Side-chain swaps in a nanobody modelled against Nocardia recombination endonuclease VII

Target, recombination endonuclease VII from Nocardia (possibly a single domain): MHRYGITRDQYEQLYDQQGGICRICGHPPEGRPLVVDHCHLSDPVRVRALLCANCNAALGLLREDPAVMVRAAEYIGSQLAA

Starting nanobody (VHH): QVQLQESGGGLVQAGGSLRLSCAASGSTDDIHLYGWYRQAPGKEREFVAGITRRGTTNYADSVKGRFTISRDNAKNTVYLQMNSLKPEDTAVYYCAVEIIVFPDDGSGPAELPMYWGQGTQVTVSS

The two are predicted to dock like this:
């Protein structure tokens, strides 16, 4: 057991609360279970949600920086309007 | 270990309604999500609607407000009520279920086996 992991009951509760879908993209995971995402800014560290592997990795690649994520969305949106 | 049988598809005029059914048999006590997916010709399969063991529902944005998923626990059957149908809803509709496998060592979920029905055609004419 990890110090910051969750129990099976806690996982199933989050899963049911989220309707069986990734909290970010809103899709079921299809083939791989949703992964537990943690917020390391809180003391103690706490679970934020269940995410698909792609959304979880995307958060890390953008360094969990909301400003960068907003700029990325604006960048893509400007390309579609052209 | 789960068998799914869909029914209720057919041809309907735009604005009309259909109700799809999916009867589950086999090891149904372990199912965590019942879902409906659809695949139009030349497109990838997409998630339409899902309902969890406790009854929490989710819908794709394209069907919200028009489609309703429900479950009859006594019959192990899930339904998709499709109202205000549009030609773009034309597709083969698949019932699917997800089972989350939790290892005994407490390491968290490791596998997500899915079982699929054979599909039922829905055609919406203009």
């Amino acid at each position: 057991m990890h110090r910051y992991g969750i129990t099976r009951d806690q996982y199933e509760q989050l899963y049911d609360q989220q309707g069986g879908i990734c909290r970010i993209c809103g899709h079921p995971p299809e083939g791989r279970p949703l992964v537990v995402d943690h917020c390391h800014l809180s003391d103690p560290v706490r679970v934020r949600a269940l995410l698909c592997a792609n959304c979880n990795a995307a958060l890390g690649l953008l360094r969990e920086d909301p400003a960068v994520m907003v700029r990325a969305a604006e960048y893509i949106g400007s390309q579609l309007a052209a | 270990q789960v068998q799914l049988q869909e029914s209720g598809g057919g041809l309907v005029q735009a604005g009309g309604s259909l109700r799809l059914s999916c009867a589950a048999s086999g090891s149904t006590d372990d199912i965590h999500l019942y879902g409906w997916y659809r695949q139009a010709p030349g497109k990838e399969r997409e998630f339409v609607a899902g309902i969890t063991r406790r009854g929490t529902t989710n819908y794709a944005d394209s069907v919200k407000g028009r489609f309703t998923i429900s479950r009859d626990n006594a019959k192990n059957t899930v339904y998709l009520q499709m109202n205000s149908l549009k030609p773009e809803d034309t597709a083969v509709y698949y019932c699917a279920v997800e089972i989350i496998v939790f290892p005994d060592d407490g390491s968290g979920p490791a596998e997500l086996p899915m079982y699929w029905g054979q599909g039922t055609q829905v055609t919406v004419s203009s």

The site combines a target helix bearing Arg8, Tyr11, Glu12, Tyr15 and Asp16 with loops containing Gly19, Ile21, Pro28, Pro29 and Pro33. The nanobody's CDR1 meets the helix, CDR2 lies over Asp16 and Gly19, and CDR3 spans the helix and the proline-rich loop. Framework residues Tyr37 and Phe47 rest against target Pro28. Numbering is sequential along each chain and follows no antibody scheme.

All structures and binding effects here are computed, and none is measured. Each trial makes swaps in the parent sequence, the best nanobody so far, and is compared with it.

Trial 1. Phe102Met/Glu111Asn/Leu112Ile ranks lower and yields no reliable pose. In the parent's CDR3, Phe102 lies against target Arg8, Tyr11 and Glu12, Leu112 against Pro29, Arg32 and Pro33, and Glu111 only grazes Pro33. Losing the flat ring or moving the leucine's branch point may spoil the fit.

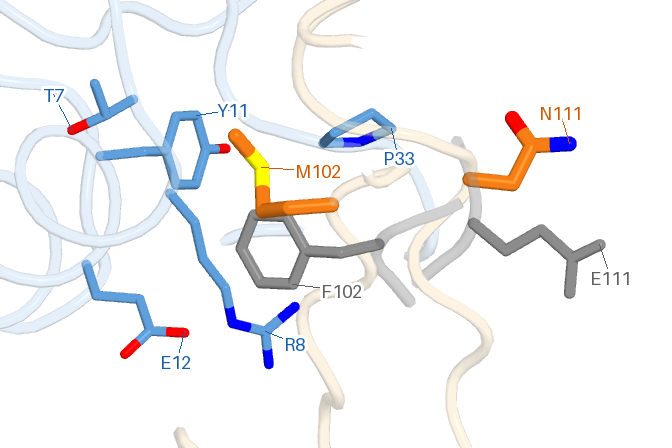
Phe102Met and Glu111Asn near target Arg8, Tyr11, Glu12 and Pro33, with old side chains gray, new ones orange and target residues blue. Throughout, dashed lines are the polar contacts of just the one model drawn; the discussion ignores those that don't recur across predictions.

Trial 2. His32Tyr/Asn58Ser/Gly108Val comes out ahead in the prediction and becomes the parent sequence. In CDR1, Tyr32 keeps histidine's hydrogen bond to target Glu12 and contact with Tyr15, and its longer reach adds a bond to Arg8. In CDR2, Ser58 gives up a bond to the target's Gln18 backbone but retains the Gly19 bond and Ile21 contact. Val108 merely brushes target Val36. Any of the three swaps may contribute.

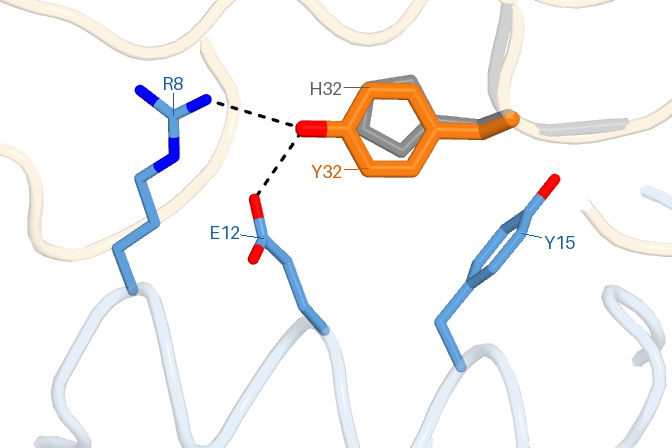
His32Tyr beside target Arg8, Glu12 and Tyr15.

Trial 3. Arg54Phe/Ile100Val/Ala110Ile scores far below the parent, with no dependable pose. Phenylalanine removes a positive charge beside target Asp16, valine shortens the side chain touching Tyr15, and isoleucine adds bulk near Pro33. Each is a plausible cost.

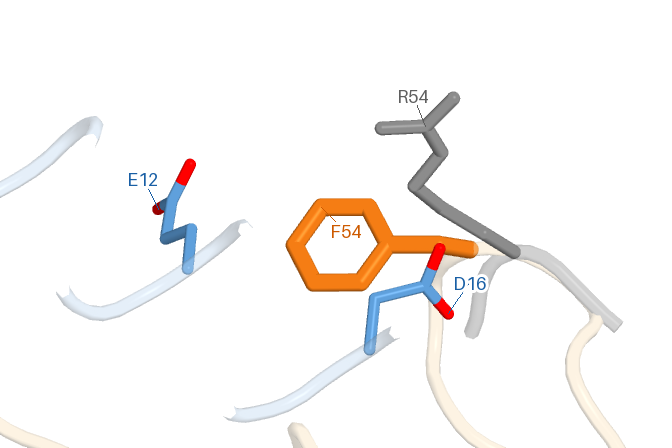
Arg54Phe near target Glu12 and Asp16.

Trial 4. With Pro109Leu/Leu112Ile, computed binding goes down sharply. Pro109 sits against target Tyr11 and Pro33, whereas Leu109 only skims Pro33. Ile112 keeps Pro33 but loses Pro29, Gly31 and Arg32. The new shapes may fit this stretch of CDR3 poorly, although both side chains remain hydrophobic.

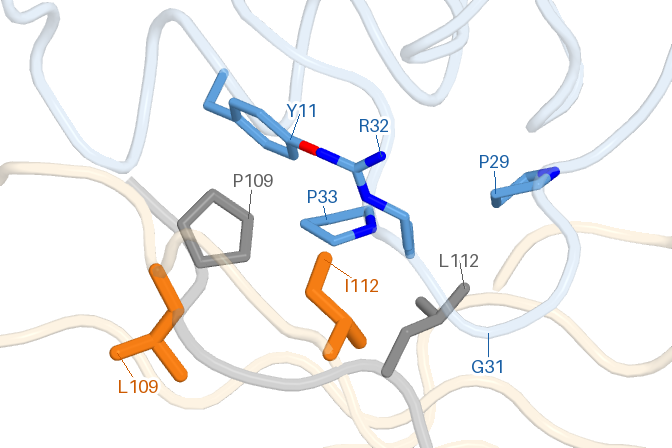
Pro109Leu and Leu112Ile with target Tyr11, Pro29, Gly31, Arg32 and Pro33.

Trial 5. Thr52Lys/Gly106Glu is predicted to be severely damaging, and the pose is uncertain. Thr52 in CDR2 hydrogen-bonds to target Asp16 and fits against Gly19, an arrangement that lysine probably cannot reproduce. Gly106 has no lasting target contact, though replacing it could alter CDR3's shape.

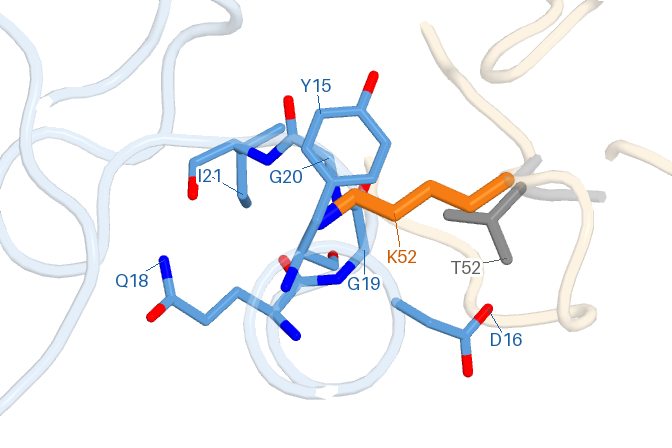
Thr52Lys, laid onto the parent's pose, near target Tyr15, Asp16 and Gly19.

Trial 6. Gly106Leu/Glu111Lys falls far behind in the prediction. Leu106 just reaches target His2, and Lys111 grazes Pro33 as glutamate did. These contacts do not explain the drop.

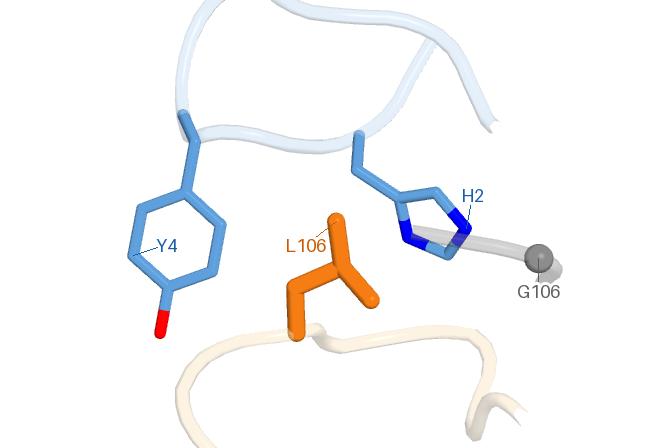
Gly106Leu near target His2 and Tyr4, with the parent laid onto the new pose.

Trial 7. Thr52Arg/Gly106Pro ranks much lower and cannot be placed with confidence. Arginine could in principle pair with target Asp16, but it lacks threonine's compact shape and hydroxyl. Proline also restricts the CDR3 backbone, so the cause is ambiguous.

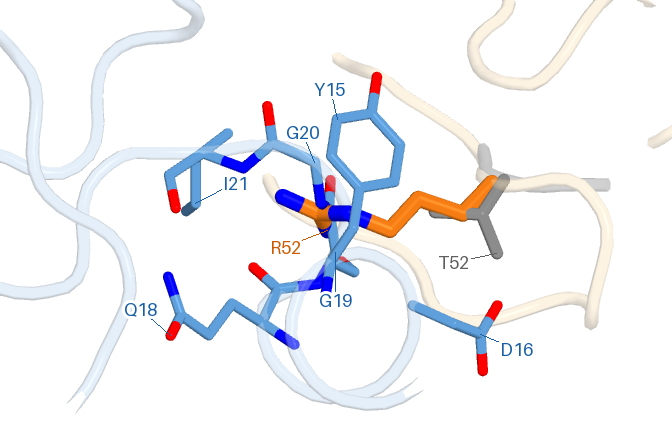
Thr52Arg, laid onto the parent's pose, near target Tyr15, Asp16 and Gly19.

Trial 8. Glu98His/Leu112Met is predicted to be advantageous, and both swaps carry forward. At the base of CDR3, His98 exchanges glutamate's hydrogen bond to target Tyr15 for contact with Pro28. Flexible Met112 keeps Pro29, Arg32 and Pro33, loses Gly31 and reaches Tyr15, while nanobody Leu33 gains contact with target Gly20. Better packing on this largely nonpolar surface may outweigh the lost bond.

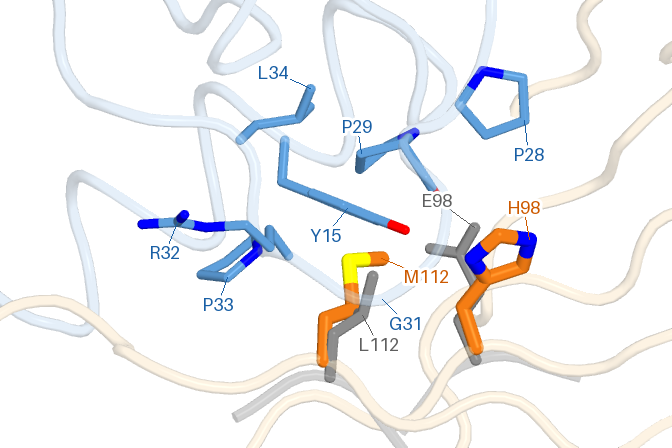
Glu98His and Leu112Met with target Tyr15, Pro28, Pro29, Arg32 and Pro33.

Trial 9. His98Gly/Gly106Asn/Ala110Tyr scores far below the parent and gives no credible pose. Glycine removes the ring resting on target Pro28, possibly leaving a gap. The other swaps enlarge CDR3 residues that have only marginal target contacts.

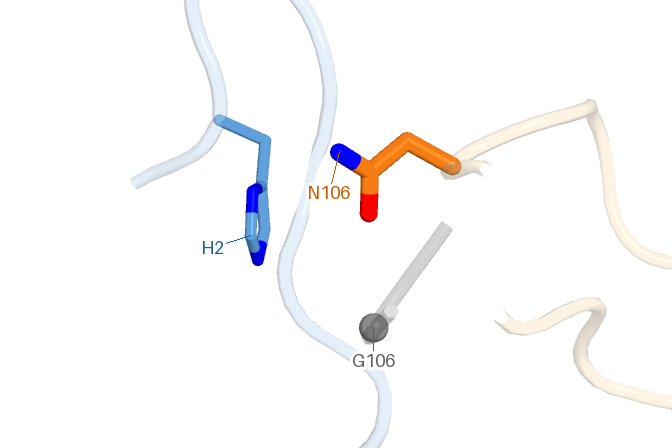
Gly106Asn, laid onto the parent's pose, near target His2.

Trial 10. Tyr32Arg/Phe102Tyr/Pro109Val leaves computed binding about unchanged, so the parent stays. Arg32 of the nanobody replaces tyrosine's hydrogen bonds with a salt bridge to target Glu12. Tyr102 gains a bond to Glu12 but loses Tyr11, and compact Val109 preserves proline's contacts with Tyr11 and Pro33. Nanobody Ile100 shifts from target Tyr15 to Glu12. Gains and losses appear to cancel.

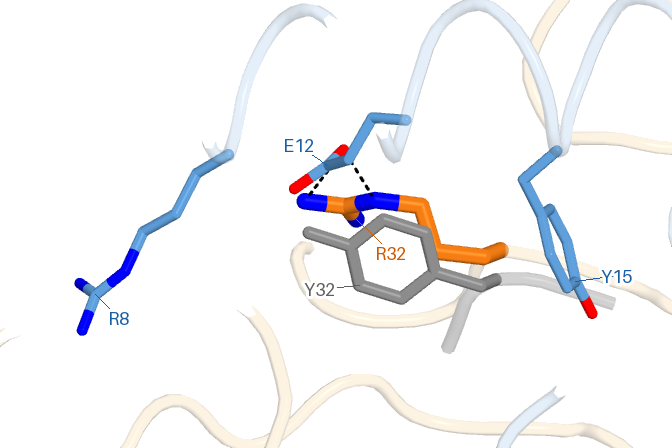
Tyr32Arg beside target Arg8, Glu12 and Tyr15.

Trial 11. Thr56Ser/Gly106Asp is predicted to be tolerated, without displacing the parent. Ser56 in CDR2 loses contact with target Gly19 but still bonds to the side chain and backbone of Asp16, suggesting that the hydroxyl matters more than the methyl. Asp106 touches target His2, and nanobody Asp105 forms a backbone bond with target Arg8. Glycine is therefore not indispensable at 106.

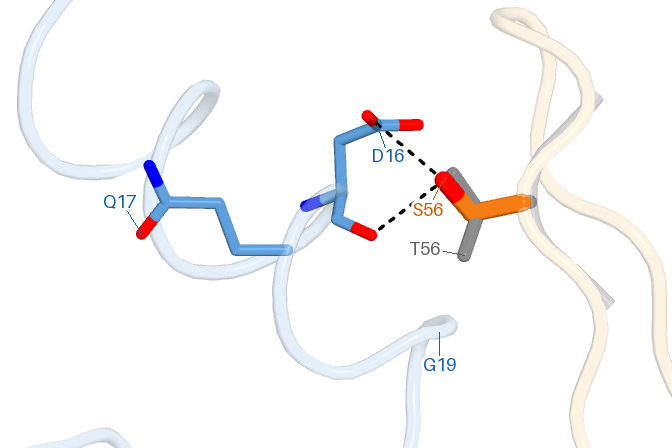
Thr56Ser beside target Asp16, Gln17 and Gly19.

Trial 12. Tyr32His/Met112Ala ranks level with the parent and is not kept. His32 retains target Glu12 and Tyr15 but loses Arg8, and Ala112 has no steady contact. New interactions may compensate: nanobody Arg53 forms a salt bridge with target Glu12, and Gly106 a backbone bond with target Arg3.

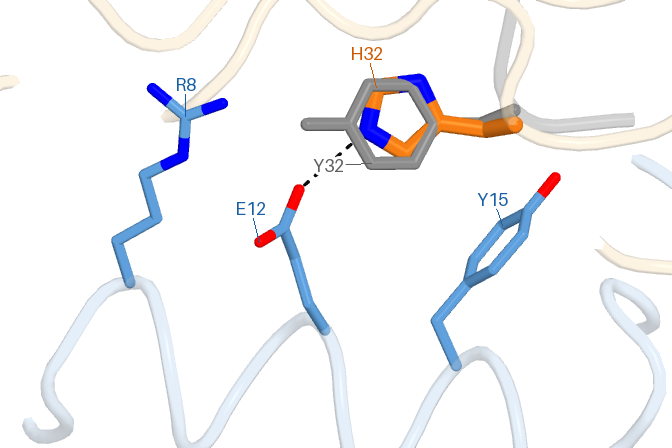
Tyr32His beside target Arg8, Glu12 and Tyr15.

Trial 13. Tyr32His/Met112Glu/Met114Ile also makes little difference to the prediction, and the parent remains. His32 behaves as before, Glu112 makes no lasting contact, and Ile114 touches target Glu30 as methionine did. The bond from nanobody Gly106 to target Arg3 recurs. Methionine's broad packing at 112 seems dispensable in this setting.

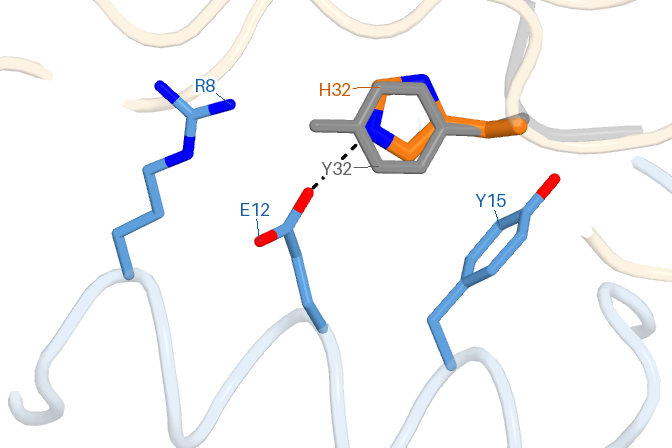
Tyr32His with target Arg8, Glu12 and Tyr15.

Trial 14. Tyr32Phe/Phe102Leu comes out behind in the prediction. Phe32 still lies against target Glu12 and Tyr15 but, lacking a hydroxyl, cannot hydrogen-bond to Arg8 or Glu12. Leu102 keeps Arg8 and Tyr11 and adds a backbone bond to Arg8, but loses Glu12. The missing polar group at 32 or the missing ring at 102 could be responsible.

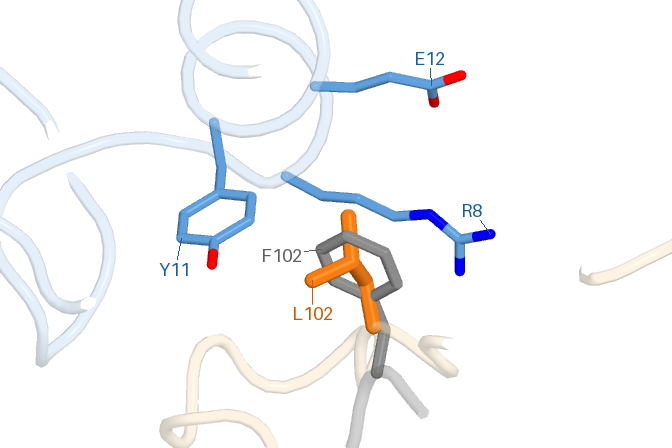
Phe102Leu beside target Arg8, Tyr11 and Glu12.

Trial 15. Computed binding goes down steeply with Ser58Phe/Gly106Arg, and the pose shifts. Phe58 touches target Gln17 and Gly19 but loses serine's backbone bond and Ile21 contact, while Arg106 only grazes Arg8. Nanobody Leu33 and Phe47 lose contacts with the target's loops, and new salt bridges from Arg54 to target Asp9 and Glu12 do not make up the deficit. The ring may be too large for this position.

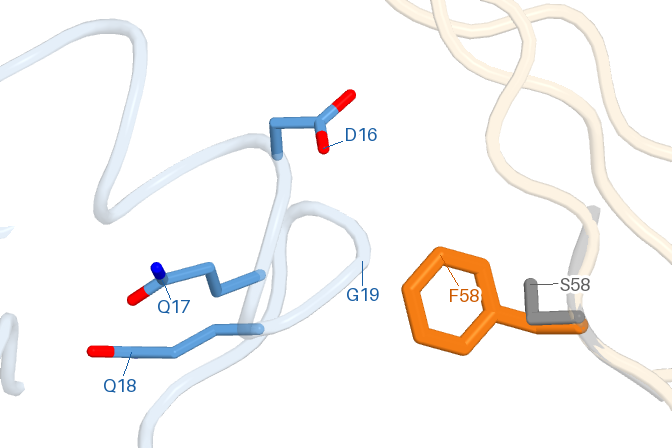
Ser58Phe near target Gln17, Gln18 and Gly19, with the parent laid onto the new pose.

Trial 16. Thr52Ser/Pro109Glu ranks far lower, with no trustworthy pose. Serine keeps a hydroxyl for target Asp16 but lacks threonine's methyl, which may help it fit near Gly19. Glutamate puts a charge where proline meets the rings of target Tyr11 and Pro33. Either change could be costly.

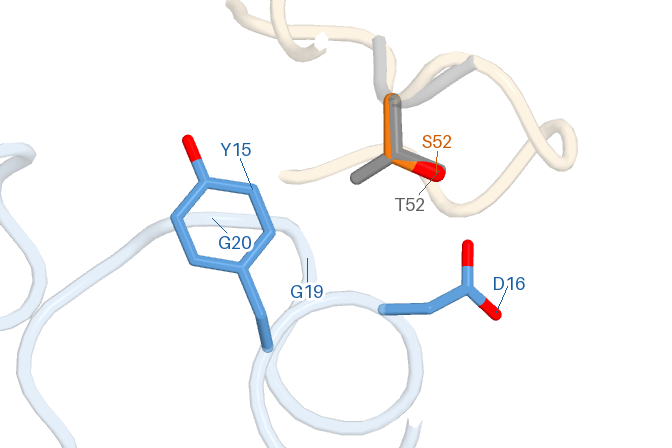
Thr52Ser, laid onto the parent's pose, near target Tyr15, Asp16 and Gly19.

Trial 17. Tyr32Trp/Arg54Ser/Ser58Gly is predicted to be highly damaging and leaves the pose unresolved. Tryptophan adds bulk and removes the hydroxyl near target Arg8 and Glu12, Ser54 withdraws the charge beside Asp16, and Gly58 has no side chain to meet Gly19 or Ile21. Their separate effects are unknown.

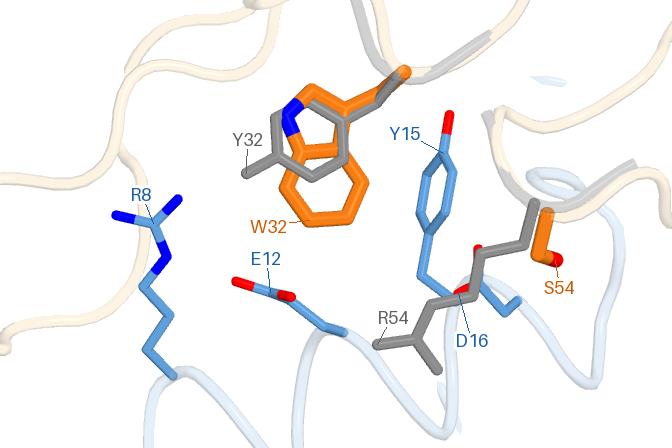
Tyr32Trp and Arg54Ser near target Arg8, Glu12, Tyr15 and Asp16.

Trial 18. Ile100Leu/Ser107Asp scores above the parent and replaces it. Leu100 keeps the contact with target Tyr15. Unlike serine, which has no steady contact, Asp107 meets target Met1 and Thr7 and hydrogen-bonds to the Arg8 backbone, plausibly capping the start of the helix. Nanobody Met112 moves from target Tyr15 toward Glu30 and Gly31, and His98 gains Pro29. Neither swap is tested alone.

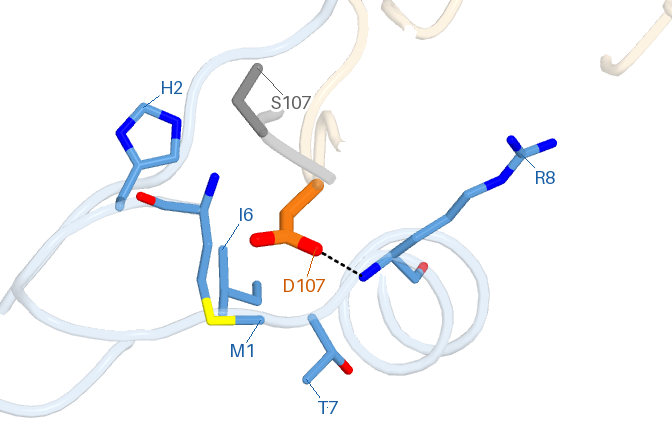
Ser107Asp beside target Met1, Thr7 and Arg8.

The best design carries His32Tyr/Asn58Ser/Glu98His/Ile100Leu/Ser107Asp/Gly108Val/Leu112Met. It ranks far higher than the start, with a moderately confident predicted interface.

Final nanobody: QVQLQESGGGLVQAGGSLRLSCAASGSTDDIYLYGWYRQAPGKEREFVAGITRRGTTSYADSVKGRFTISRDNAKNTVYLQMNSLKPEDTAVYYCAVHILVFPDDGDVPAEMPMYWGQGTQVTVSS

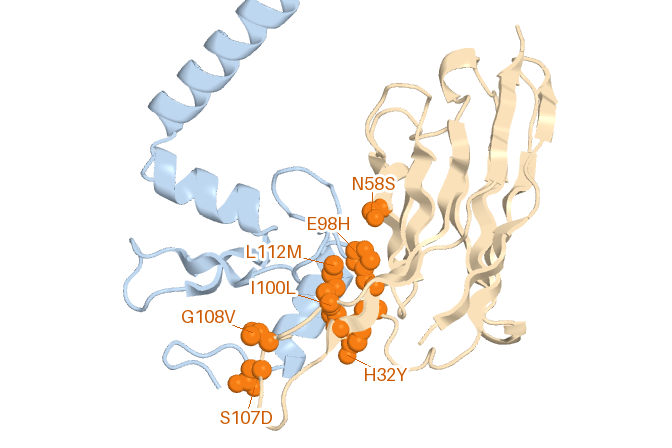
The final complex, with the target pale blue, the nanobody pale orange and side chains that differ from the start as orange spheres.

Along the target helix, the predictions favor a polar partner for Glu12 at nanobody position 32 (tyrosine, with histidine or arginine tolerated), an aromatic ring at 102, leucine at 100 against Tyr15, and aspartate at 107 by the Arg8 backbone. Around target Asp16 and Gly19, they favor Thr52, Arg54 and small hydroxyl-bearing residues at 56 and 58. The target's proline-rich loop suits the rings of nanobody Tyr37, Phe47 and His98, a compact proline or valine at 109, and methionine at 112, although that position is more forgiving.

Because swaps are always combined, the cautions are inferences. The predictions argue against replacing Thr52 or Arg54, and against phenylalanine or tryptophan at 32, phenylalanine or glycine at 58, glycine at 98, leucine or glutamate at 109, bulk at 110 and isoleucine at 112. Position 106 also needs care despite its few contacts, since only aspartate is tolerated among the replacements tried.